The target is a DUF2524 domain-containing protein from Bacillaceae, possibly just one domain of it.

Target sequence: MATRQSVENCLQQCEEVLRIASDEYTQGAKQEHYNDESYIEAQGLLQTAANEIETLVASGNLQQREQLKLMRNQIQQMQHNMIVLNR

Starting nanobody, the binder (both chains numbered sequentially): QVQLQESGGGLVQAGGSLRLSCAASGRTRILQMVGWFRQAPGKEREFVTAITLLGGITNYADSVKGRFTISRDNAKNTAYLQMNSLKPEDTAVYYCAGAYSFLSVAIESFQYWGQGTQVTVSS

Computed backbone of the complex, before any changes:
Amino acid sequence: MATRQSVENCLQQCEEVLRIASDEYTQGAKQEHYNDESYIEAQGLLQTAANEIETLVASGNLQQREQLKLMRNQIQQMQHNMIVLNR
Amino acid sequence: QVQLQESGGGLVQAGGSLRLSCAASGRTRILQMVGWFRQAPGKEREFVTAITLLGGITNYADSVKGRFTISRDNAKNTAYLQMNSLKPEDTAVYYCAGAYSFLSVAIESFQYWGQGTQVTVSS
């Protein structure tokens, strides 16, 4: 069901989402009164990416599933970091 | 903090062509996909087409395949909808939409919407 192209595209898109979220996380760590809206938007991007990975994980071959699971772990770690910082 | 503005709508005879534009402004980096929906009088808003920011992957509703083409100019933050071989059934308000999603084209996946532009196709 998952094509090689669709998995590669998902992984590339997720890397961009991680870069956006990492930039927002870094700005939040540096500034006490950072713009909450941009931070919340980045959290939304991460959750959307996590959901989209799940649509592909079940239908991938062994290598594709491992790549997707590794990306999922990176996204989940960033989600955790952003929650802990915003406490 | 993304604003979307459509342009290019109008009245055209059946068989004709129109090109719609959707200019995005503001914090456009967060958009992963831009698309078009349309709403005919008395009907629900329906998906027409979408394109991903990265990779340029397109998706088309069956009713427009082969007639409509979506494209994007990343340098201008603008998406285009080329509509050829227009039919009276294509008459609708066309909405540009932006999403955090890059796989799902469900209407609920689109967070940002333009005001809409009217396309009227006469017999």

All structures and outcomes here are model predictions, not experimental findings.

## Candidate 1

Q: Binder Ser101, in CDR3, hydrogen-bonds to target Glu52. Should p.Ser101His be avoided?

A: Yes, predicted binding drops sharply, and no reliable complex emerges. A histidine ring may be too bulky here. The starting design remains the running best.

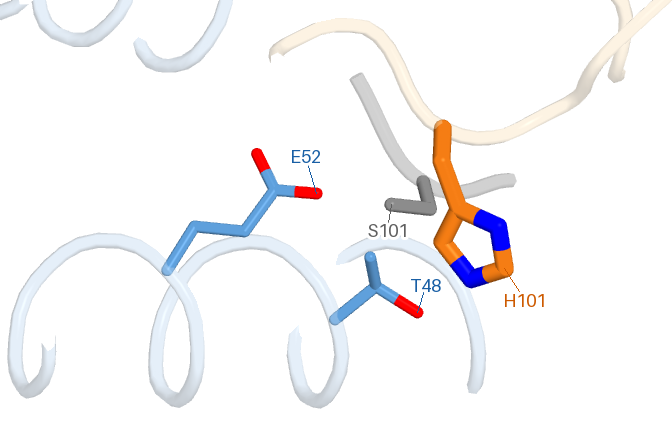
p.Ser101His near target Thr48 and Glu52, with the old side chain gray, the new one orange and target residues blue. The close-ups each come from a single predicted structure, whose polar contacts are dashed; the text goes by what most predictions agree on, which may be fewer bonds.

## Candidate 2

Q: Binder Leu54, in CDR2, rests against target Gln12 and Gln13, its backbone hydrogen-bonding to Gln13. Does p.Leu54Thr make the binder stickier?

A: No, it is predicted to be about equally sticky. Threonine still touches both glutamines, which may suffice, although the backbone bond disappears and binder Arg29 nears the similarly charged target Arg19. Leucine stays.

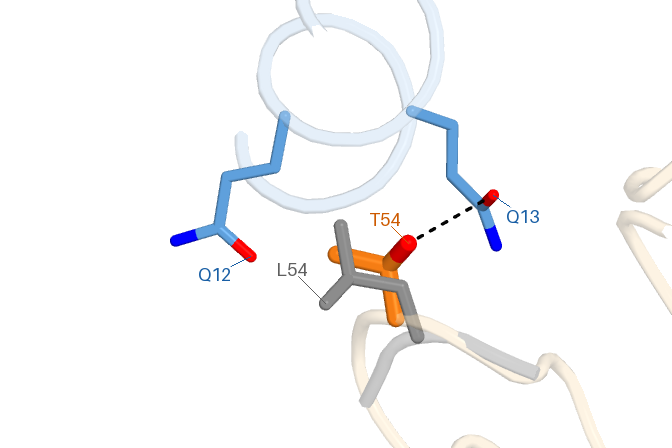
p.Leu54Thr beside target Gln12 and Gln13.

## Candidate 3

Q: Binder Phe102, in CDR3, nestles among target Cys10, Gln13, Ala49 and Glu52, with a backbone hydrogen bond to Glu52. Does the p.Phe102Tyr variant hold on more tightly?

A: Seemingly not; its modelled grip loosens greatly, leaving no trustworthy pose. The added hydroxyl probably lacks room or a polar partner. Phenylalanine stays.

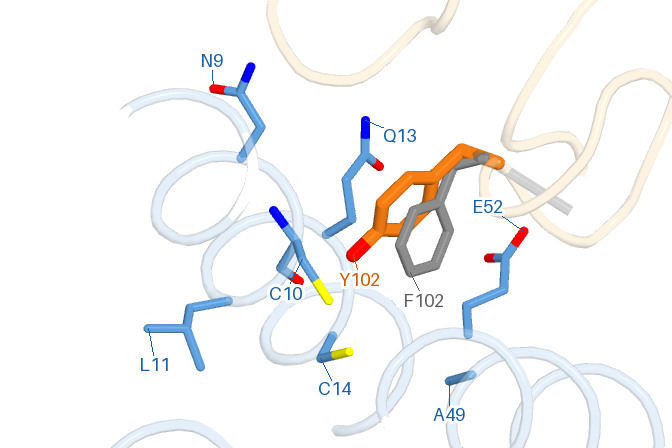
p.Phe102Tyr overlaid on the earlier pose, among target Cys10, Gln13, Ala49 and Glu52.

## Candidate 4

Q: In the binder's CDR2, Thr52 grazes target Gln13, while Leu54 contacts Gln12 and Gln13. Is p.Thr52Asp with p.Leu54Thr likely to gain or lose affinity?

A: It is predicted to lose a great deal, with no dependable pose, and is discarded. Since p.Leu54Thr alone is neutral, suspicion falls on the aspartate's charge, alone or in combination.

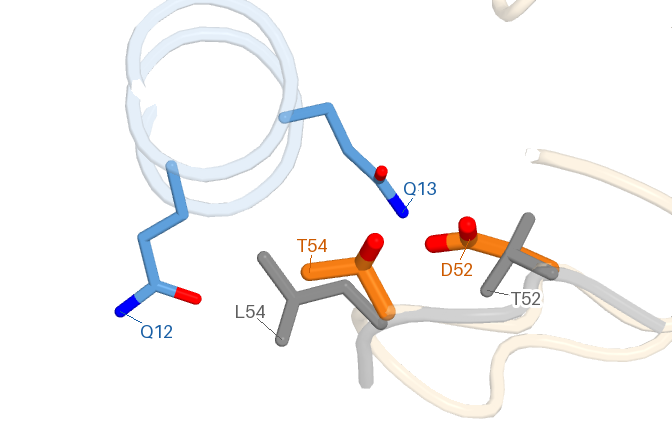
p.Thr52Asp and p.Leu54Thr overlaid on the earlier pose, near target Gln12 and Gln13.

## Candidate 5

Q: Binder Tyr100, in CDR3, lies over target Gly44, Leu45 and Thr48. Is binding better after p.Tyr100Trp, or not?

A: Far better, the prediction says. Tryptophan keeps those contacts and reaches target Glu41, though binder Ser101 loses its bond to target Glu52. Glycine has no side chain, so this stretch of helix plausibly offers room for a broader ring. This becomes the running best.

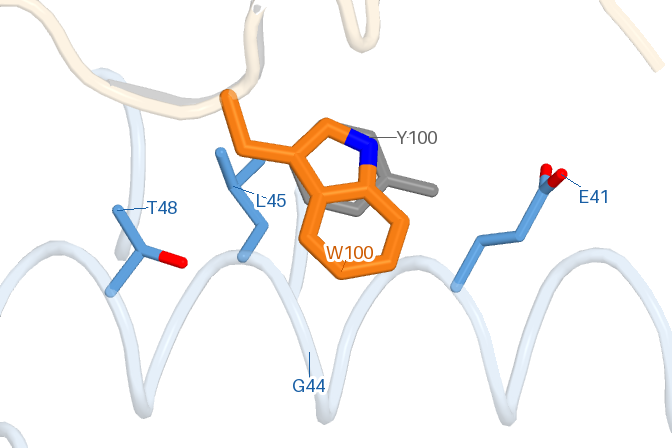
p.Tyr100Trp against target Glu41, Gly44, Leu45 and Thr48.

## Candidate 6

Q: Binder Ile30, in CDR1, now touches target Glu41 and Leu45. Binder Leu103, in CDR3, touches target Glu52 and Leu56, its backbone bonding to Glu52. Is p.Ile30Thr with p.Leu103Lys worth ordering over the running best?

A: No; predicted binding is far worse, with no credible pose. Both substitutions put polar groups where hydrophobic side chains meet target leucines, so either could be responsible. Neither is kept.

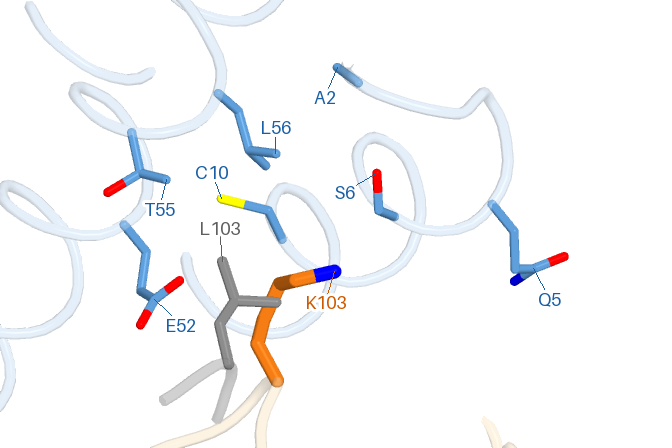
p.Leu103Lys near target Glu52, Thr55 and Leu56.

## Candidate 7

Q: With Trp100 beside it, binder Ser101 only brushes target Thr48 and Glu52. Should p.Ser101His be avoided in this setting?

A: Yes, predicted binding again falls steeply, and the model cannot place the binder reliably. A residue with little contact may still have little room. Serine stays.

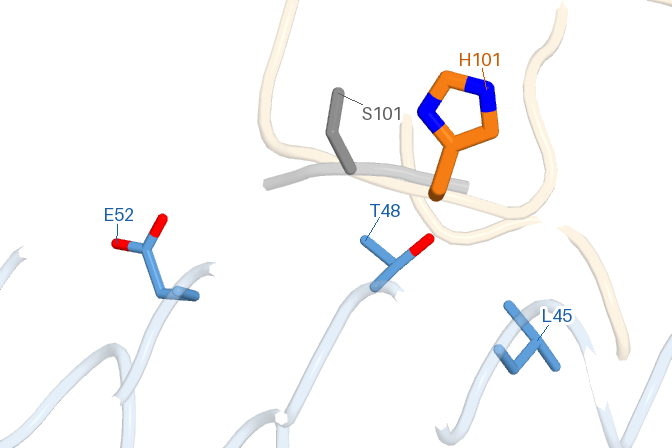
p.Ser101His near target Leu45, Thr48 and Glu52.

## Candidate 8

Q: Binder Gly55, in CDR2, has no lasting contact with the target. Does p.Gly55Asn make the binder stickier?

A: Yes, it is predicted to be stickier. Asparagine hydrogen-bonds to target Gln12 and Gln13. Amides both donate and accept hydrogen bonds, which likely makes them good partners for each other. Asn55 joins Trp100 in the running best.

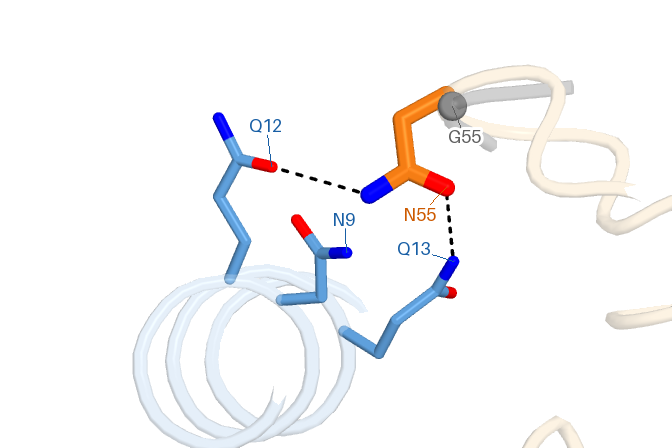
p.Gly55Asn beside target Asn9, Gln12 and Gln13.

## Candidate 9

Q: Binder Ser101 still sits in light contact with target Thr48 and Glu52. Does the p.Ser101Tyr variant hold on more tightly?

A: Seemingly not; its computed grip is far looser, and no convincing complex forms. Tyrosine and histidine both bring rings, strengthening the inference that space is limited. Serine stays.

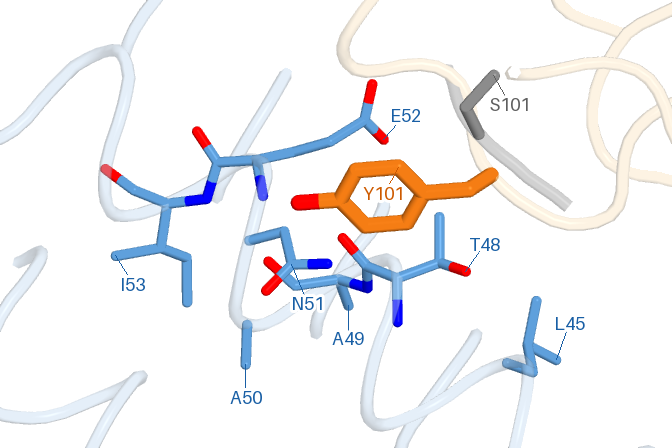
p.Ser101Tyr overlaid on the earlier pose, near target Thr48, Ala49 and Glu52.

## Candidate 10

Q: Binder Ser104, in CDR3, hydrogen-bonds to target Glu52 through its backbone. Is p.Ser104Leu likely to gain or lose affinity?

A: It is predicted to lose affinity. The backbone bond survives, and binder Ser101 even regains its bond to Glu52, so the contacts do not explain the decline. Serine is retained.

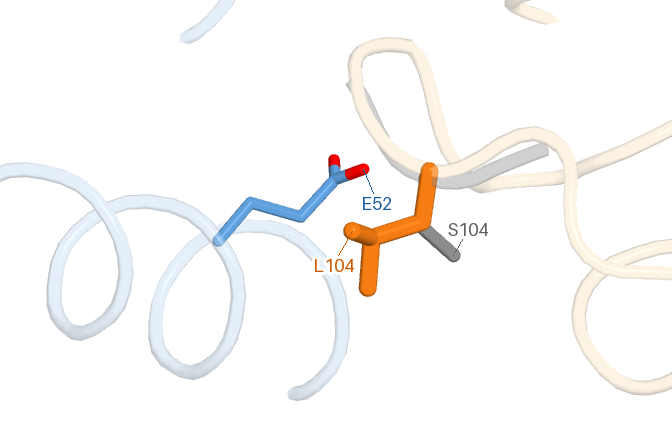
p.Ser104Leu beside target Glu52.

## Candidate 11

Q: Binder Gln32, in CDR1, leans on target Val17 and Leu45. Is binding better after p.Gln32Met, or not?

A: Not better; predicted binding is essentially unchanged. Methionine keeps Leu45 but loses Val17, and extra hydrophobicity alone apparently buys nothing here. The running best stands.

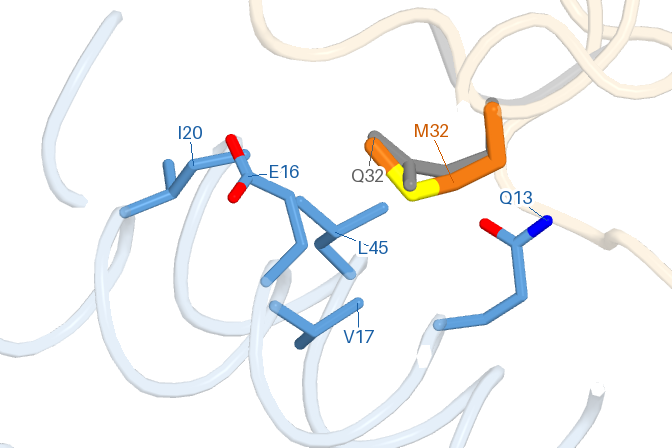
p.Gln32Met near target Val17, Ile20 and Leu45.

## Candidate 12

Q: Binder Thr52 skims target Gln13, while binder Leu103 contacts target Leu56 and Glu52, bonding to the latter through its backbone. Before ordering p.Thr52Asn with p.Leu103Trp, should we expect better or worse binding?

A: Worse; predicted binding drops. Asn52 hydrogen-bonds to Gln13, and Trp103 touches and bonds to Glu52 but loses Leu56. Binder Gln32 and Ser101 gain bonds to target Gln13 and Glu52 respectively, and binder Arg27 switches its salt bridge from target Glu41 to Glu24. However, binder Asn55 loses both glutamine partners. The losses may outweigh the gains, though neither substitution can be singled out. Both are dropped.

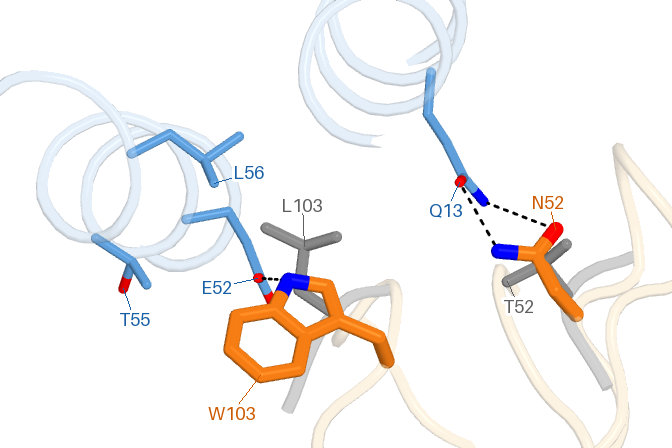
p.Thr52Asn and p.Leu103Trp with target Gln13, Glu52 and Leu56.

## Candidate 13

Q: With Trp100 and Asn55 in place, binder Thr52 still grazes target Gln13, and binder Leu54 rests on Gln12 and Gln13. Should p.Thr52Asp with p.Leu54Thr be avoided here?

A: Yes, predicted binding plunges, again without a reliable pose. Aspartate might be repelled by nearby target Glu16, though that is conjecture. The running best stands.

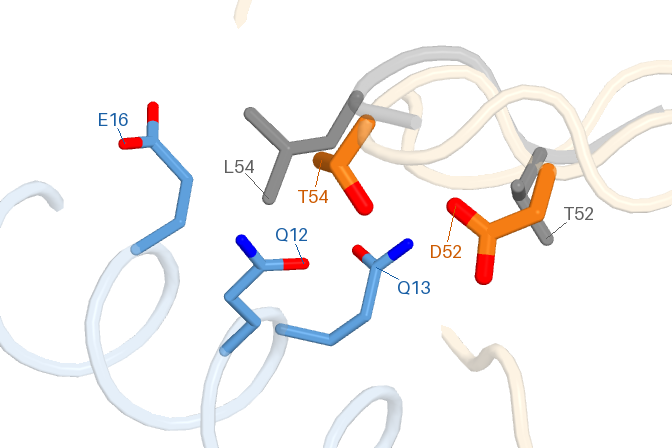
p.Thr52Asp and p.Leu54Thr overlaid on the earlier pose, near target Gln12, Gln13 and Glu16.

## Candidate 14

Q: Binder Thr52 lies at the edge of target Gln13, and binder Leu103 meets target Glu52 and Leu56. Does p.Thr52Asp with p.Leu103Phe make the binder stickier?

A: No, it is predicted to be much less sticky, and its placement is uncertain. Aspartate is a recurring suspect, but the phenyl ring could also fit poorly. Neither is carried forward.

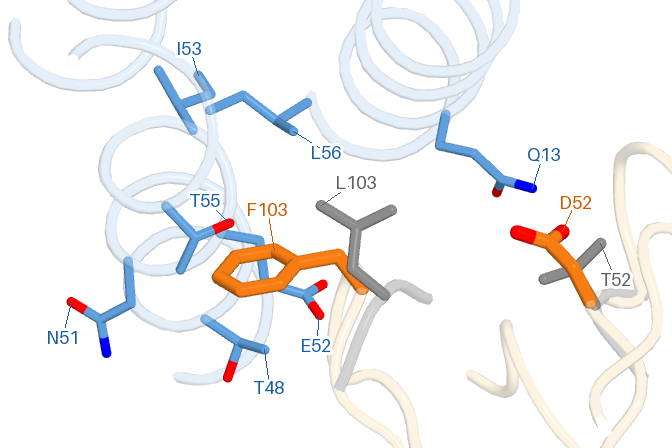
p.Thr52Asp and p.Leu103Phe overlaid on the earlier pose, near target Gln13, Glu52 and Leu56.

## Candidate 15

Q: In the binder's CDR1, Leu31 makes no consistent target contact, while Gln32 touches target Val17 and Leu45. Does the variant with p.Leu31Ile and p.Gln32Arg hold on more tightly?

A: Seemingly yes; its modelled grip tightens. Ile31 also lacks steady contact and Arg32 touches only Leu45, so the contacts leave the gain unexplained. Positive charge may suit this acidic target, or isoleucine may shape the loop. Both enter the running best, with the credit unresolved.

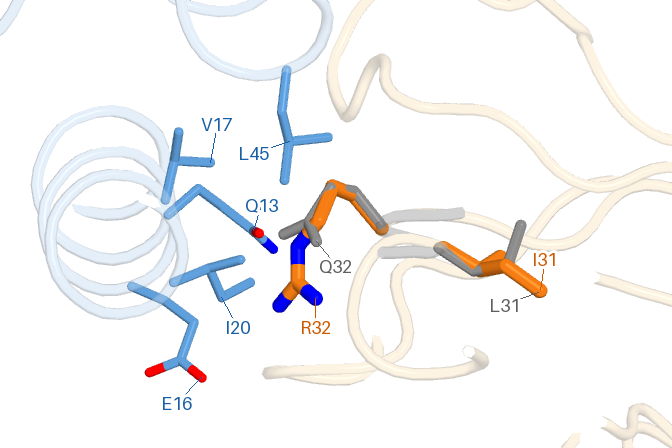
p.Leu31Ile and p.Gln32Arg near target Glu16, Val17 and Leu45.

## Candidate 16

Q: Binder Leu54 rests on target Gln12 and Gln13. Binder Phe102 sits among target Cys10, Gln13, Ala49 and Glu52, its backbone bonding to Glu52. Is p.Leu54Phe with p.Phe102Met likely to gain or lose affinity?

A: It is predicted to lose heavily, with no dependable complex. Flexible methionine may fill the ring's space poorly, or Phe54 may crowd the glutamines. The causes cannot be separated, and both are discarded.

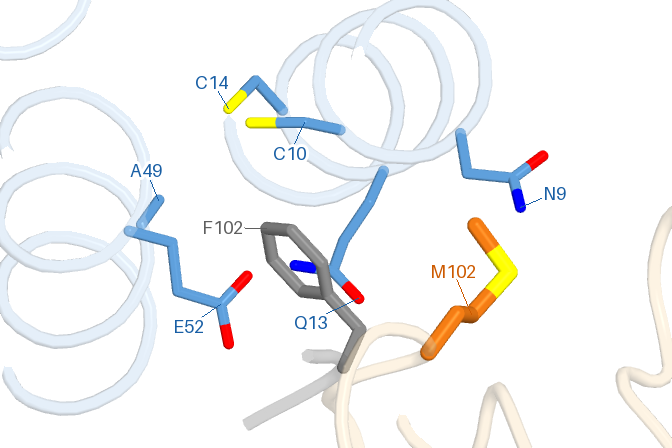
p.Phe102Met among target Cys10, Gln13, Ala49 and Glu52.

## Candidate 17

Q: Binder Arg32 lies against target Leu45. Is binding better after p.Arg32Phe, or not?

A: Not better; it is predicted to be worse. Phenylalanine touches target Gln13, Glu16, Val17, Ile20 and Leu45. Binder Arg27 gains a bond to the backbone of target Ser38, and binder Ser101 one to target Glu52. Yet binder Leu54 and Asn55 both lose target Gln12. Perhaps the ring shifts CDR2, or the positive charge is missed; broader contact need not mean improvement. Arginine stays.

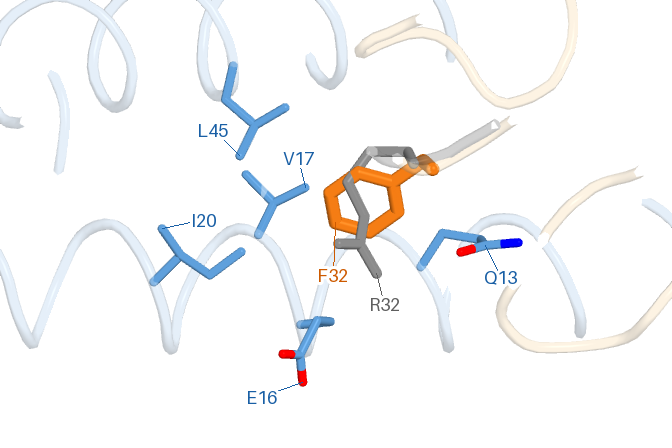
p.Arg32Phe among target Gln13, Glu16, Val17, Ile20 and Leu45.

## What the target wants

The overall best is candidate 15, carrying p.Leu31Ile, p.Gln32Arg, p.Gly55Asn and p.Tyr100Trp. It is predicted to bind far better than the starting design, with a confidently modelled interface.

Final sequence: QVQLQESGGGLVQAGGSLRLSCAASGRTRIIRMVGWFRQAPGKEREFVTAITLLNGITNYADSVKGRFTISRDNAKNTAYLQMNSLKPEDTAVYYCAGAWSFLSVAIESFQYWGQGTQVTVSS

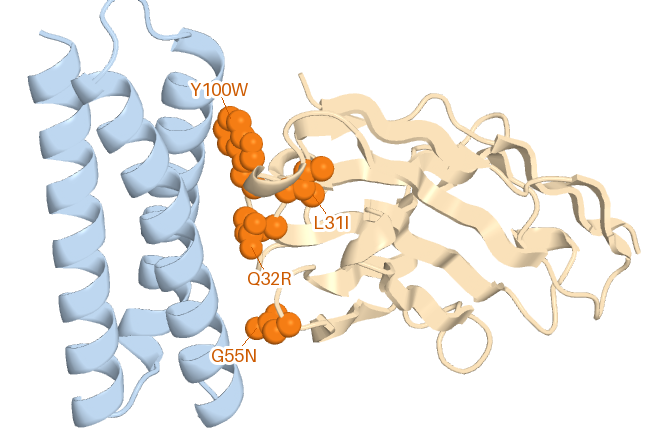
The final complex, with the target pale blue, the binder pale orange and side chains differing from the start as orange spheres.

On this helical surface, the predictions favor a binder anchored by CDR3: broad Trp100 over target Glu41, Gly44, Leu45 and Thr48, Phe102 against target Cys10 and Ala49, and aliphatic Leu103 against target Leu56. The backbone of binder residues 102 to 104 hydrogen-bonds to target Glu52, and serine is preferred at binder positions 101 and 104.

In CDR2, they favor the Asn55 amide facing target Gln12 and Gln13, with leucine or threonine at 54. In CDR1, they favor Ile31 with Arg32, alongside hydrophobic Ile30 on target Leu45. Binder Arg27 forms salt bridges with target Glu37 and Glu41, and binder Arg29 with target Asp23, though neither arginine is varied.

The predictions argue against rings at binder position 101, tyrosine at 102, leucine at 104 and phenylalanine at 32. They also disfavor aspartate at 52 and replacing Leu103, although those substitutions appear only in pairs.